# Substitutions in an antibody Fv against a bacterial core-binding (CB) domain-containing protein

Target sequence: MESGNATIEPKPQKLLDRVRSAIRLRHYSPRTEEAYVGWIRRFVFFHHKRHPTEMGDAEVRQFLSDLAEKQSVSASTQNQALNALVFLYREVLQLPLGKMEPFVRAKRPKNLPLC

Starting Fv, with heavy (HC) and light (LC) chains each numbered sequentially: VH: EVQLVQSGAEVKKPGASVKVSCKASGYSFGGGFMYWVRQAPGQGLEWIGEISDDFDFENFNEKFKSRATLTVDTSTSTAYLELSSLRSEDTAVYYCARGAPMDYWGQGTLVTVSS VL: DIQMTQSPSSLSASVGDRVTITCKASQNINRYLAWFQQKPGKAPKGLIYSASTLQSGVPSRFSGSGSGTDFTLTISSLQPEDFATYYCQQDFETSITFGQGTKVEIK

Predicted starting complex, target first:
């Protein structure tokens, strides 16, 4: 009897579990995993709890612009958010973002931090 | 297509509890928010609470917070509302809803609380 | 809690009329406002979210406007299937509340 493996039906996976699995498959760090999960949560709540499969380029652009304009995040922070959302759509949802209208870019810090 | 099918009508005595089920089909269960709303006879809509398994998130109308429990069973794609310490004013049709925001609704479950 | 007040509570109208329903929030809710339609014996149906965005499949005669505290649902040319009760709903920050409803009746 191939009972265990052969009879295990695919179960609906929670969106964030799919994200974590995709990140771990690619051997990204635990810190990257938590950052990406955090950005994905913020994106969903920013858009009134809409499902990411119902959103796309326009919604991503709106969120990124809000980060720069209203929350004054750094360029590196905005890029991290962009990377997380590109990852979500390309690697997890397989709904790649297309051409994107310009969005407001965050400004770079004047001085580089010393390590 | 998204469908939400709720459990059947219930008749309860004051002080009892009721547990209403809401089975979802036609989409990934783990990707969104499930809302619970009730409507007393001849009255408007009243929000009870919401839950999202993906985001480890739940939120309640303060009126119900001490008496309501929301759970989700992803293996069966079923959400549950349990309401305890029932009173006659809890007589209502109870709806589950999903989507952004609430664009898919169950058929409703009549709960009647009478002595 | 944020209170949502609809006006009018009911109205009578004829097919082809322009119908306007207003919803006022007790505090600024930005654009976190939705509109629902409900017919007797049926579950509500979503019409509009984010104050002015039509849900998929909703006829273009429905439109929403407003932000902050004052919001409007407009039906540009009332149809027989539009006789129903309409609710506004806010989802701002920590709570969800509905207006008391507006019943649109045949004249």
């Amino acid at each position: 009897m191939e009972s265990g493996n052969a009879t295990i039906e695919p179960k609906p996976q929670k969106l964030l579990d799919r994200v974590r699995s995709a990140i771990r498959l690619r051997h990204y760090s635990p810190r990257t995993e938590e950052a990406y999960v955090g950005w994905i949560r913020r994106f969903v709540f920013f858009h009134h709890k809409r499902h990411p499969t119902e959103m796309g380029d326009a919604e991503v652009r709106q969120f990124l612009s809000d980060l720069a304009e209203k929350q004054s995040v750094s360029a590196s922070t905005q890029n991290q958010a962009l990377n997380a959302l590109v990852f979500l759509y390309r690697e997890v949802l397989q709904l790649p973002l297309g051409k994107m209208e310009p969005f407001v870019r965050a400004k770079r810090p004047k001085n580089l931090p010393l390590c | 297509e998204v469908q939400l099918v709720q459990s059947g009508a219930e008749v309860k005595k004051p002080g009892a509890s009721v547990k209403v089920s809401c089975k979802a089909s036609g989409y990934s269960f783990g990707g969104g928010f499930m809302y619970w709303v009730r409507q007393a006879p001849g009255q408007g809509l009243e929000w009870i609470g919401e839950i999202s398994d993906d985001f480890d998130f739940e939120n309640f109308n303060e009126k119900f917070k001490s008496r309501a429990t929301l759970t989700v069973d992803t293996s069966t794609s079923t959400a549950y509302l349990e309401l305890s310490s029932l009173r006659s004013e809890d007589t209502a049709v109870y709806y589950c809803a999903r989507g952004a925001p609430m664009d898919y609704w169950g058929q409703g479950t009549l709960v009647t609380v009478s002595s | 809690d944020i209170q949502m007040t609809q006006s009018p509570s009911s109205l009578s109208a004829s097919v082809g009329d322009r119908v306007t329903i207003t919803c006022k929030a007790s505090q600024n809710i930005n654009r976190y406002l939705a509109w629902f339609q409900q017919k007797p014996g049926k579950a509500p149906k979503g019409l509009i979210y984010s104050a002015s965005t039509l849900q998929s499949g909703v006829p273009s005669r429905f439109s929403g406007s407003g932000s902050g505290t004052d919001f409007t649902l407009t039906i540009s040319s009332l149809q027989p299937e539009d006789f129903a009760t309409y609710y506004c709903q806010q989802d701002f920050e920590t709570s969800i509340t509905f207006g008391q409803g507006t019943k649109v009746e045949i004249k």

All structures and binding outcomes described here were predicted computationally, not measured.

## HC G32R and F33Y

In the starting design, HC Gly32 grazed target His51, and HC Phe33 lay against target Phe45 and Lys49. The variant carrying G32R and F33Y was predicted to bind far more weakly and was dropped. It had no reliable pose, so crowding by the arginine or the added hydroxyl was only a possible explanation.

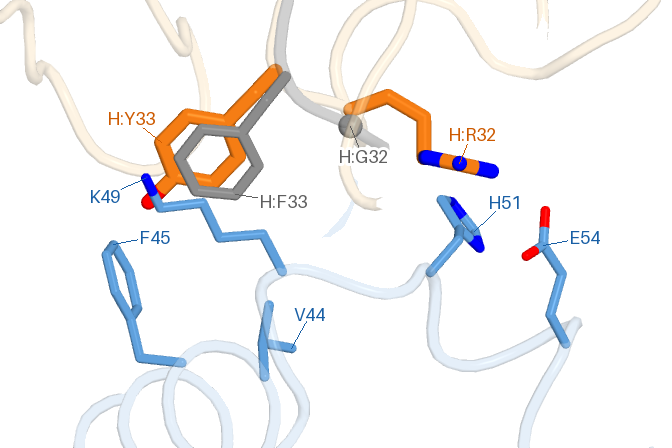
HC G32R and F33Y overlaid on the earlier pose near target Phe45, Lys49 and His51, with old side chains gray, new ones orange and target residues blue. Here and below, any dashes link polar atoms that lie close in one sampled model; some don't hold up in repeat predictions, and the text doesn't count them.

## HC G30Q and F33D

G30Q enlarged a glycine that skimmed target Gln13, Lys14 and Leu15, while F33D replaced the ring contacting target Phe45 and Lys49. Predicted affinity fell sharply, and the starting design remained the current lead. No dependable pose emerged, but aspartate would be a poor partner for target Phe45, even with a lysine nearby.

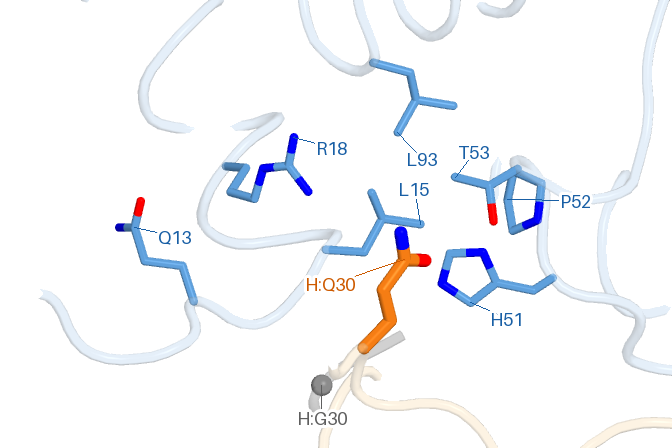
HC G30Q overlaid on the earlier pose near target Gln13, Leu15 and His51.

## LC R31N and Y32E

R31N and Y32E altered two residues facing target His48, which LC Arg31 brushed and LC Tyr32 rested against. This variant was expected to be a stronger binder and became the current lead.

LC Glu32 still met target His48, LC Asn31 had no steady contact, and HC Thr74 reached target Gln13. However, LC Tyr49 lost its packing on target Arg50, LC Ser50 its hydrogen bond to His48, and LC Asp91 its salt bridge to Lys49. The more negative loop may have suited this basic stretch of the target, but the contacts did not explain the gain.

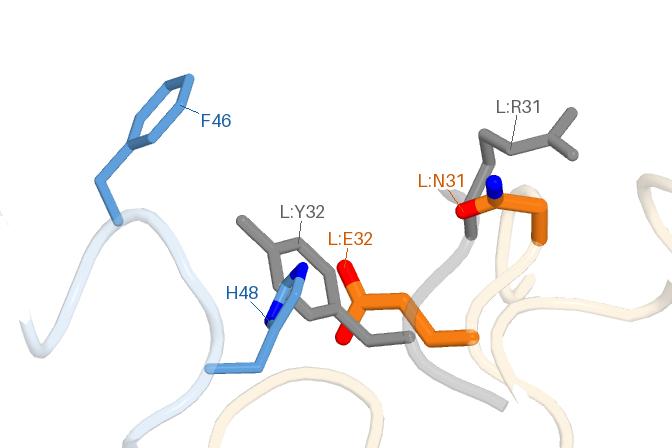
LC R31N and Y32E beside target Phe46 and His48.

## HC A100V and Y104F

A100V and Y104F changed CDR-H3, where Ala100 contacted target Lys49 and Arg50, and Tyr104 grazed target Glu54. Predicted affinity decreased, and neither was kept. HC Val100 met target His48 and Arg50, HC Phe104 had no steady partner, and the HC Thr74 contact disappeared. The branched valine may have displaced the loop, although the missing hydroxyl could also have mattered.

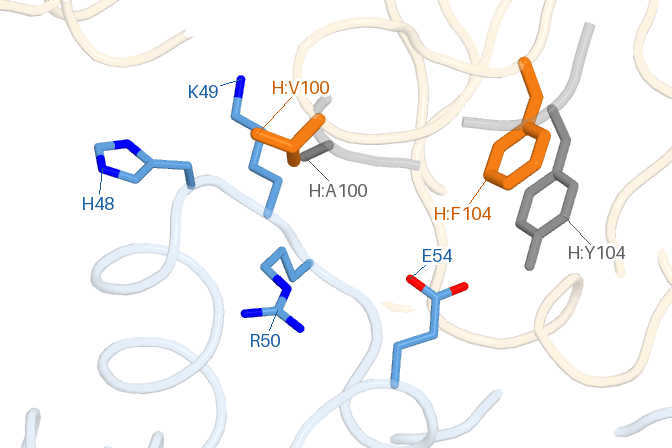
HC A100V and Y104F with target His48, Lys49, Arg50 and Glu54.

## HC D54Y and F55L

D54Y and F55L altered the tip of CDR-H2. HC Asp54 touched target Lys14, Leu15 and Leu16, hydrogen-bonding to both leucine backbones. HC Phe55 nestled among target Leu16, Arg41, Val44 and Phe45, with its backbone bonded to Arg41.

The variant was expected to be a much weaker binder and was discarded. Its pose was uncertain, but tyrosine probably could not reproduce the short carboxylate's hold on the target backbone.

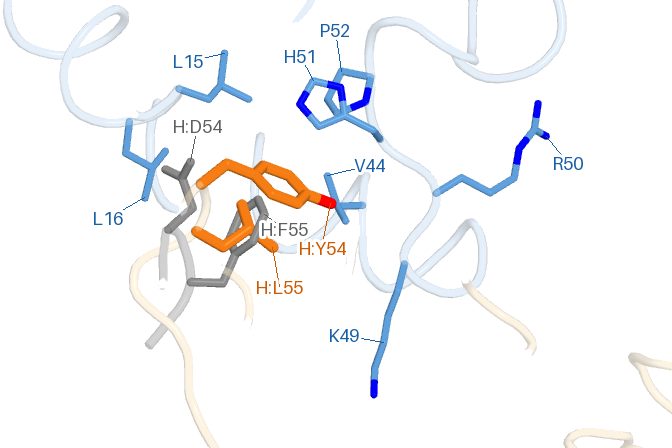
HC D54Y and F55L with target Leu15, Leu16, Val44 and His51.

## HC G31L and F55W

G31L added a side chain where glycine skimmed target Leu15, His51 and Pro52, and F55W enlarged the ring beside target Leu16, Arg41, Val44 and Phe45. The pair was predicted to bind far more weakly and was set aside. No trustworthy pose resulted, and either larger residue might have crowded the interface.

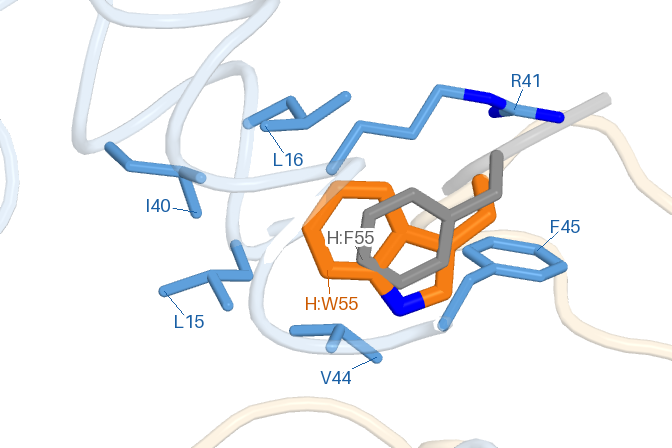
HC F55W among target Leu15, Leu16, Arg41, Val44 and Phe45.

## HC D53E and D54Y

D53E lengthened the residue forming a salt bridge with target Lys14, and D54Y replaced the aspartate bonded to the target Leu15 and Leu16 backbone. Predicted affinity dropped steeply, leaving the current lead unchanged. The model could not place this variant confidently. Since glutamate preserved the charge, suspicion fell mainly on the loss of HC Asp54.

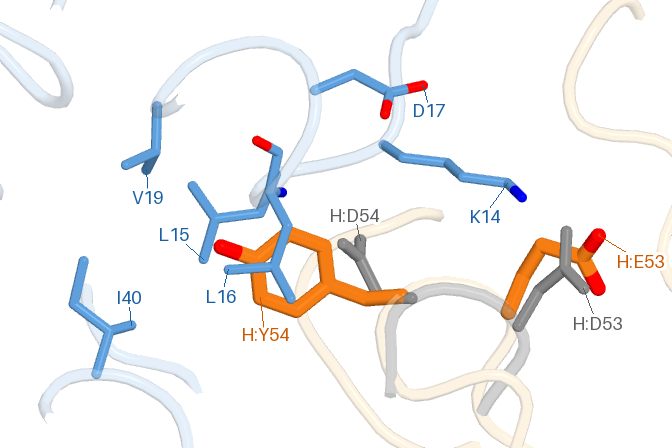
HC D53E and D54Y overlaid on the earlier pose near target Lys14, Leu15 and Leu16.

## HC P101S and LC E32Y

HC P101S replaced a proline with no steady target contact, while LC E32Y restored tyrosine where glutamate lay against target His48. The variant was predicted to bind more tightly and became the current lead.

HC Ser101 only brushed target His48, whereas LC Tyr32 packed against it and hydrogen-bonded to the target Phe46 backbone. The pose also shifted. HC Asp54 left target Lys14, gained a hydrogen bond to His51, and now bonded to Leu16 through its own backbone. HC Phe55 exchanged target Leu16 for Leu15. The tyrosine's longer reach or a more flexible CDR-H3 may have favored this arrangement.

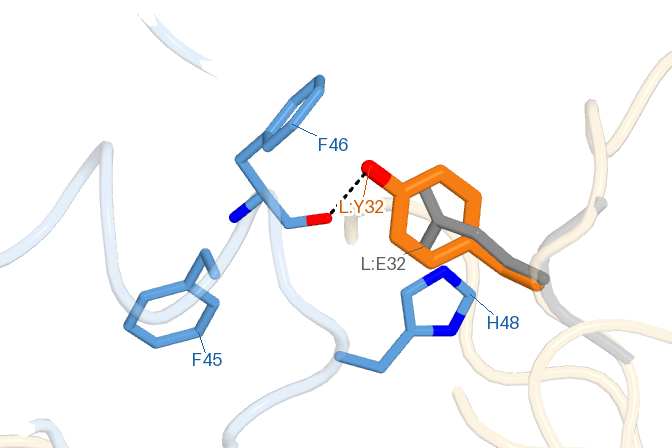
LC E32Y beside target Phe45, Phe46 and His48, with the old binder overlaid on the new pose.

## HC D53K and A100D

D53K reversed the charge beside target Lys14, and A100D introduced one where alanine contacted target Arg50. A large decrease in predicted affinity followed, and both were dropped. There was no reliable pose, though repulsion between the lysines or the cost of burying aspartate could have contributed.

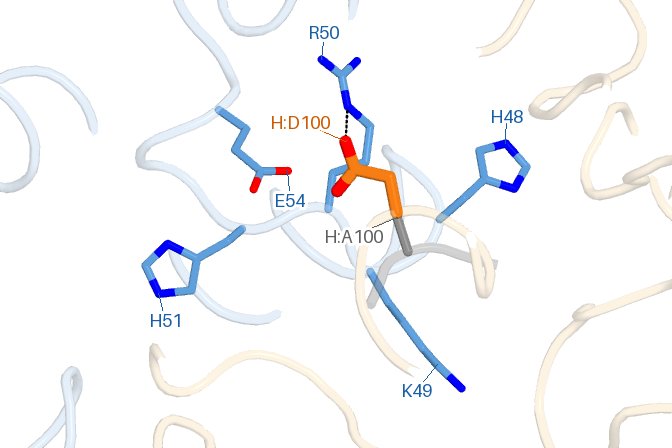
HC A100D near target Lys49, Arg50 and Glu54.

## HC F33M and LC N31L

HC F33M removed the ring against target Phe45 and Lys49. LC N31L removed an amide that now hydrogen-bonded to target His48. This variant was expected to be a far weaker binder and was not retained. Its placement was uncertain, but it plausibly sacrificed both aromatic packing and a hydrogen bond that leucine could not supply.

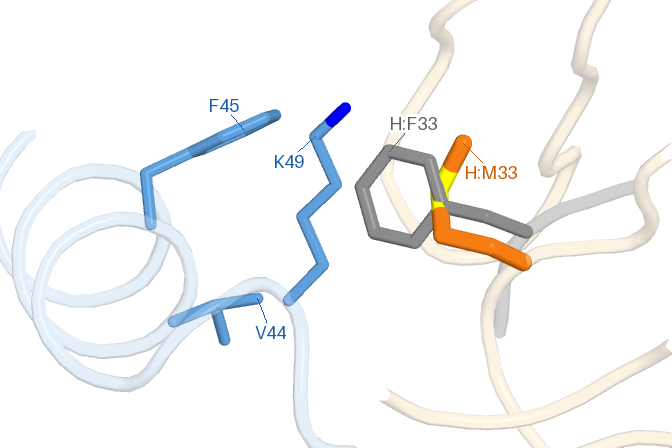
HC F33M beside target Val44, Phe45 and Lys49.

## HC F33W and D54F

F33W enlarged the ring contacting target Phe45 and Lys49, while D54F replaced the aspartate bonded to target Leu15, Leu16 and His51. Predicted affinity decreased greatly, so the current lead stood. No convincing pose was found. Phenylalanine lacked the aspartate's side-chain hydrogen-bond acceptors, and tryptophan may have been too bulky.

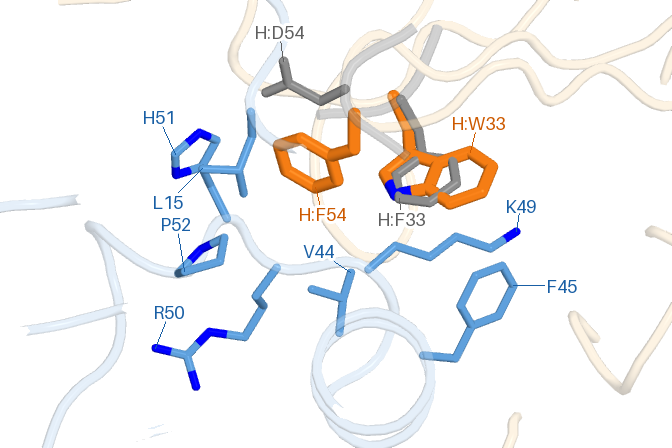
HC F33W and D54F with target Leu15, Phe45, Lys49 and His51.

## HC F55L and A100T

F55L replaced the ring now touching target Leu15, Val44, His51 and Pro52, and A100T enlarged the alanine beside target Arg50. Predicted affinity was essentially unchanged, and the current lead was retained.

HC Leu55 contacted target Leu16 and Val44 and kept the backbone bond to Arg41, while HC Thr100 stayed against target Arg50. Leucine thus appeared tolerable here, suggesting that D54Y had driven the loss in their earlier pairing.

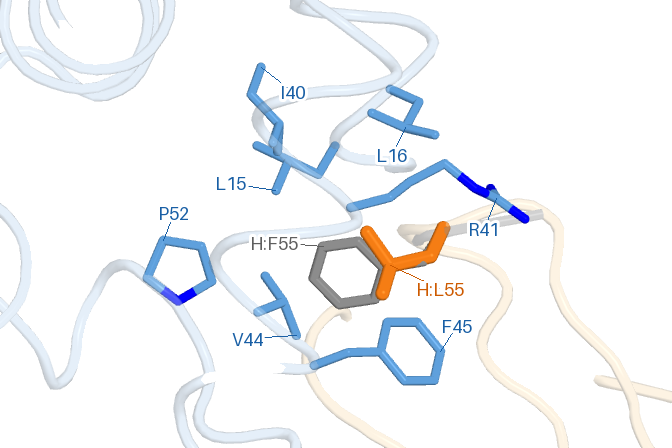
HC F55L among target Leu15, Leu16, Arg41 and Val44.

## HC F29Y and D53P

F29Y altered a residue without steady target contact, and D53P replaced the aspartate resting against target Lys14. The variant was predicted to bind more tightly and became the current lead.

HC Tyr29 likewise had no steady partner, and HC Pro53 kept the contact with target Lys14, so a negative charge was apparently dispensable there. Proline may have stiffened CDR-H2 in a suitable shape, but its effect could not be separated from the tyrosine's.

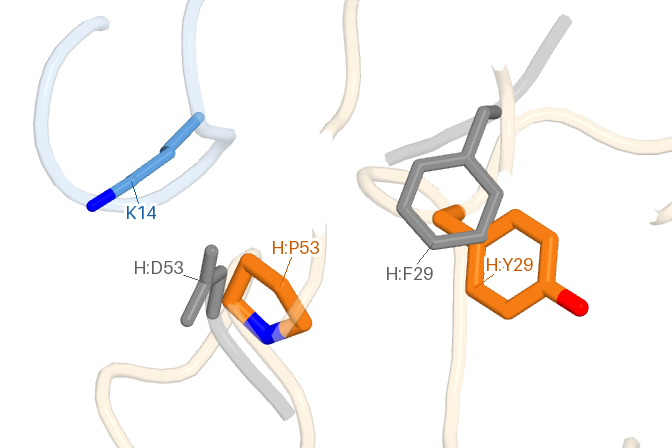
HC F29Y and D53P with target Lys14.

## HC F33M and F55L

F33M removed the ring against target Val44, Phe45 and Lys49, and F55L the ring against target Leu15, Val44, His51 and Pro52. The variant was expected to be a weaker binder and was discarded.

HC Met33 retained only target Lys49, while HC Leu55 kept Val44 and its backbone bond to Arg41. Reduced hydrophobic coverage was the likely cause, perhaps chiefly at HC position 33, given the earlier tolerance of leucine.

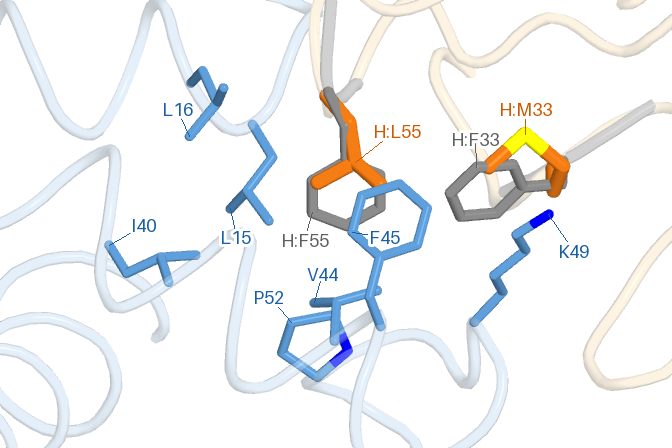
HC F33M and F55L with target Leu15, Val44, Phe45 and Lys49.

## HC Y35N and D54Y

Y35N shortened a residue grazing target Lys49, and D54Y replaced the aspartate bonded to target Leu15, Leu16 and His51. The pair was predicted to bind much more weakly and was dropped. As with every aromatic replacement of HC Asp54, no reliable pose emerged, again suggesting a need for its hydrogen bonds.

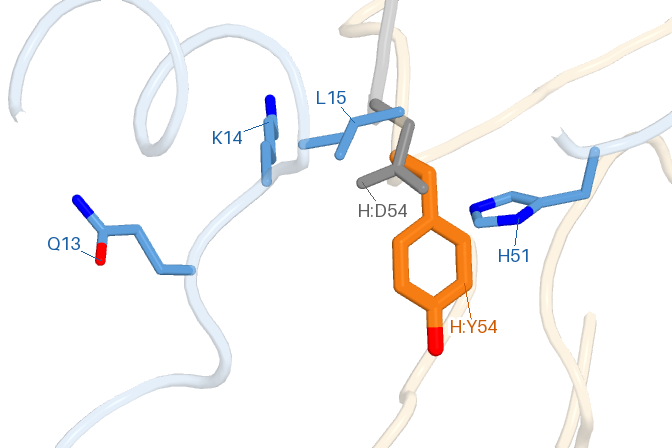
HC D54Y near target Gln13, Lys14, Leu15 and His51.

## The final design and the target's preferences

The best design carried HC F29Y, D53P and P101S together with LC R31N. It was expected to be a far stronger binder than the starting Fv, although its modelled interface was only moderately confident.

Final sequences: VH: EVQLVQSGAEVKKPGASVKVSCKASGYSYGGGFMYWVRQAPGQGLEWIGEISPDFDFENFNEKFKSRATLTVDTSTSTAYLELSSLRSEDTAVYYCARGASMDYWGQGTLVTVSS VL: DIQMTQSPSSLSASVGDRVTITCKASQNINNYLAWFQQKPGKAPKGLIYSASTLQSGVPSRFSGSGSGTDFTLTISSLQPEDFATYYCQQDFETSITFGQGTKVEIK

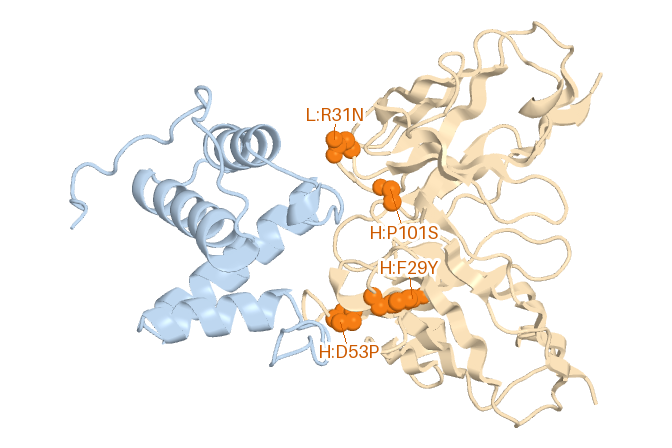
The final complex, with the target pale blue, the binder pale orange and side chains differing from the start shown as orange spheres.

The predictions favored a compact hydrogen-bond acceptor, HC Asp54, beside the target Leu15 backbone and His51, with hydrophobic residues covering the surface around target Val44 and Phe45. Phenylalanine was preferred at HC position 33, while position 55 appeared to accept phenylalanine or leucine. HC Phe57 added packing on target Phe45, and HC Pro53 suited the position beside target Lys14.

Along the target's basic loop, the favored design paired Lys49 with acidic HC Glu50 and LC Asp91, and Arg50 with small, uncharged HC Ala100. Target His48 formed hydrogen bonds with polar LC Asn31 and Ser50 and packed against LC Tyr32.

The predictions argued against aromatic residues at HC position 54, replacing HC Phe33, enlarging HC glycines 30 to 32, and placing lysine at HC 53 or aspartate at HC 100. Because substitutions were always paired, these cautions remained inferences, best supported at HC positions 33 and 54.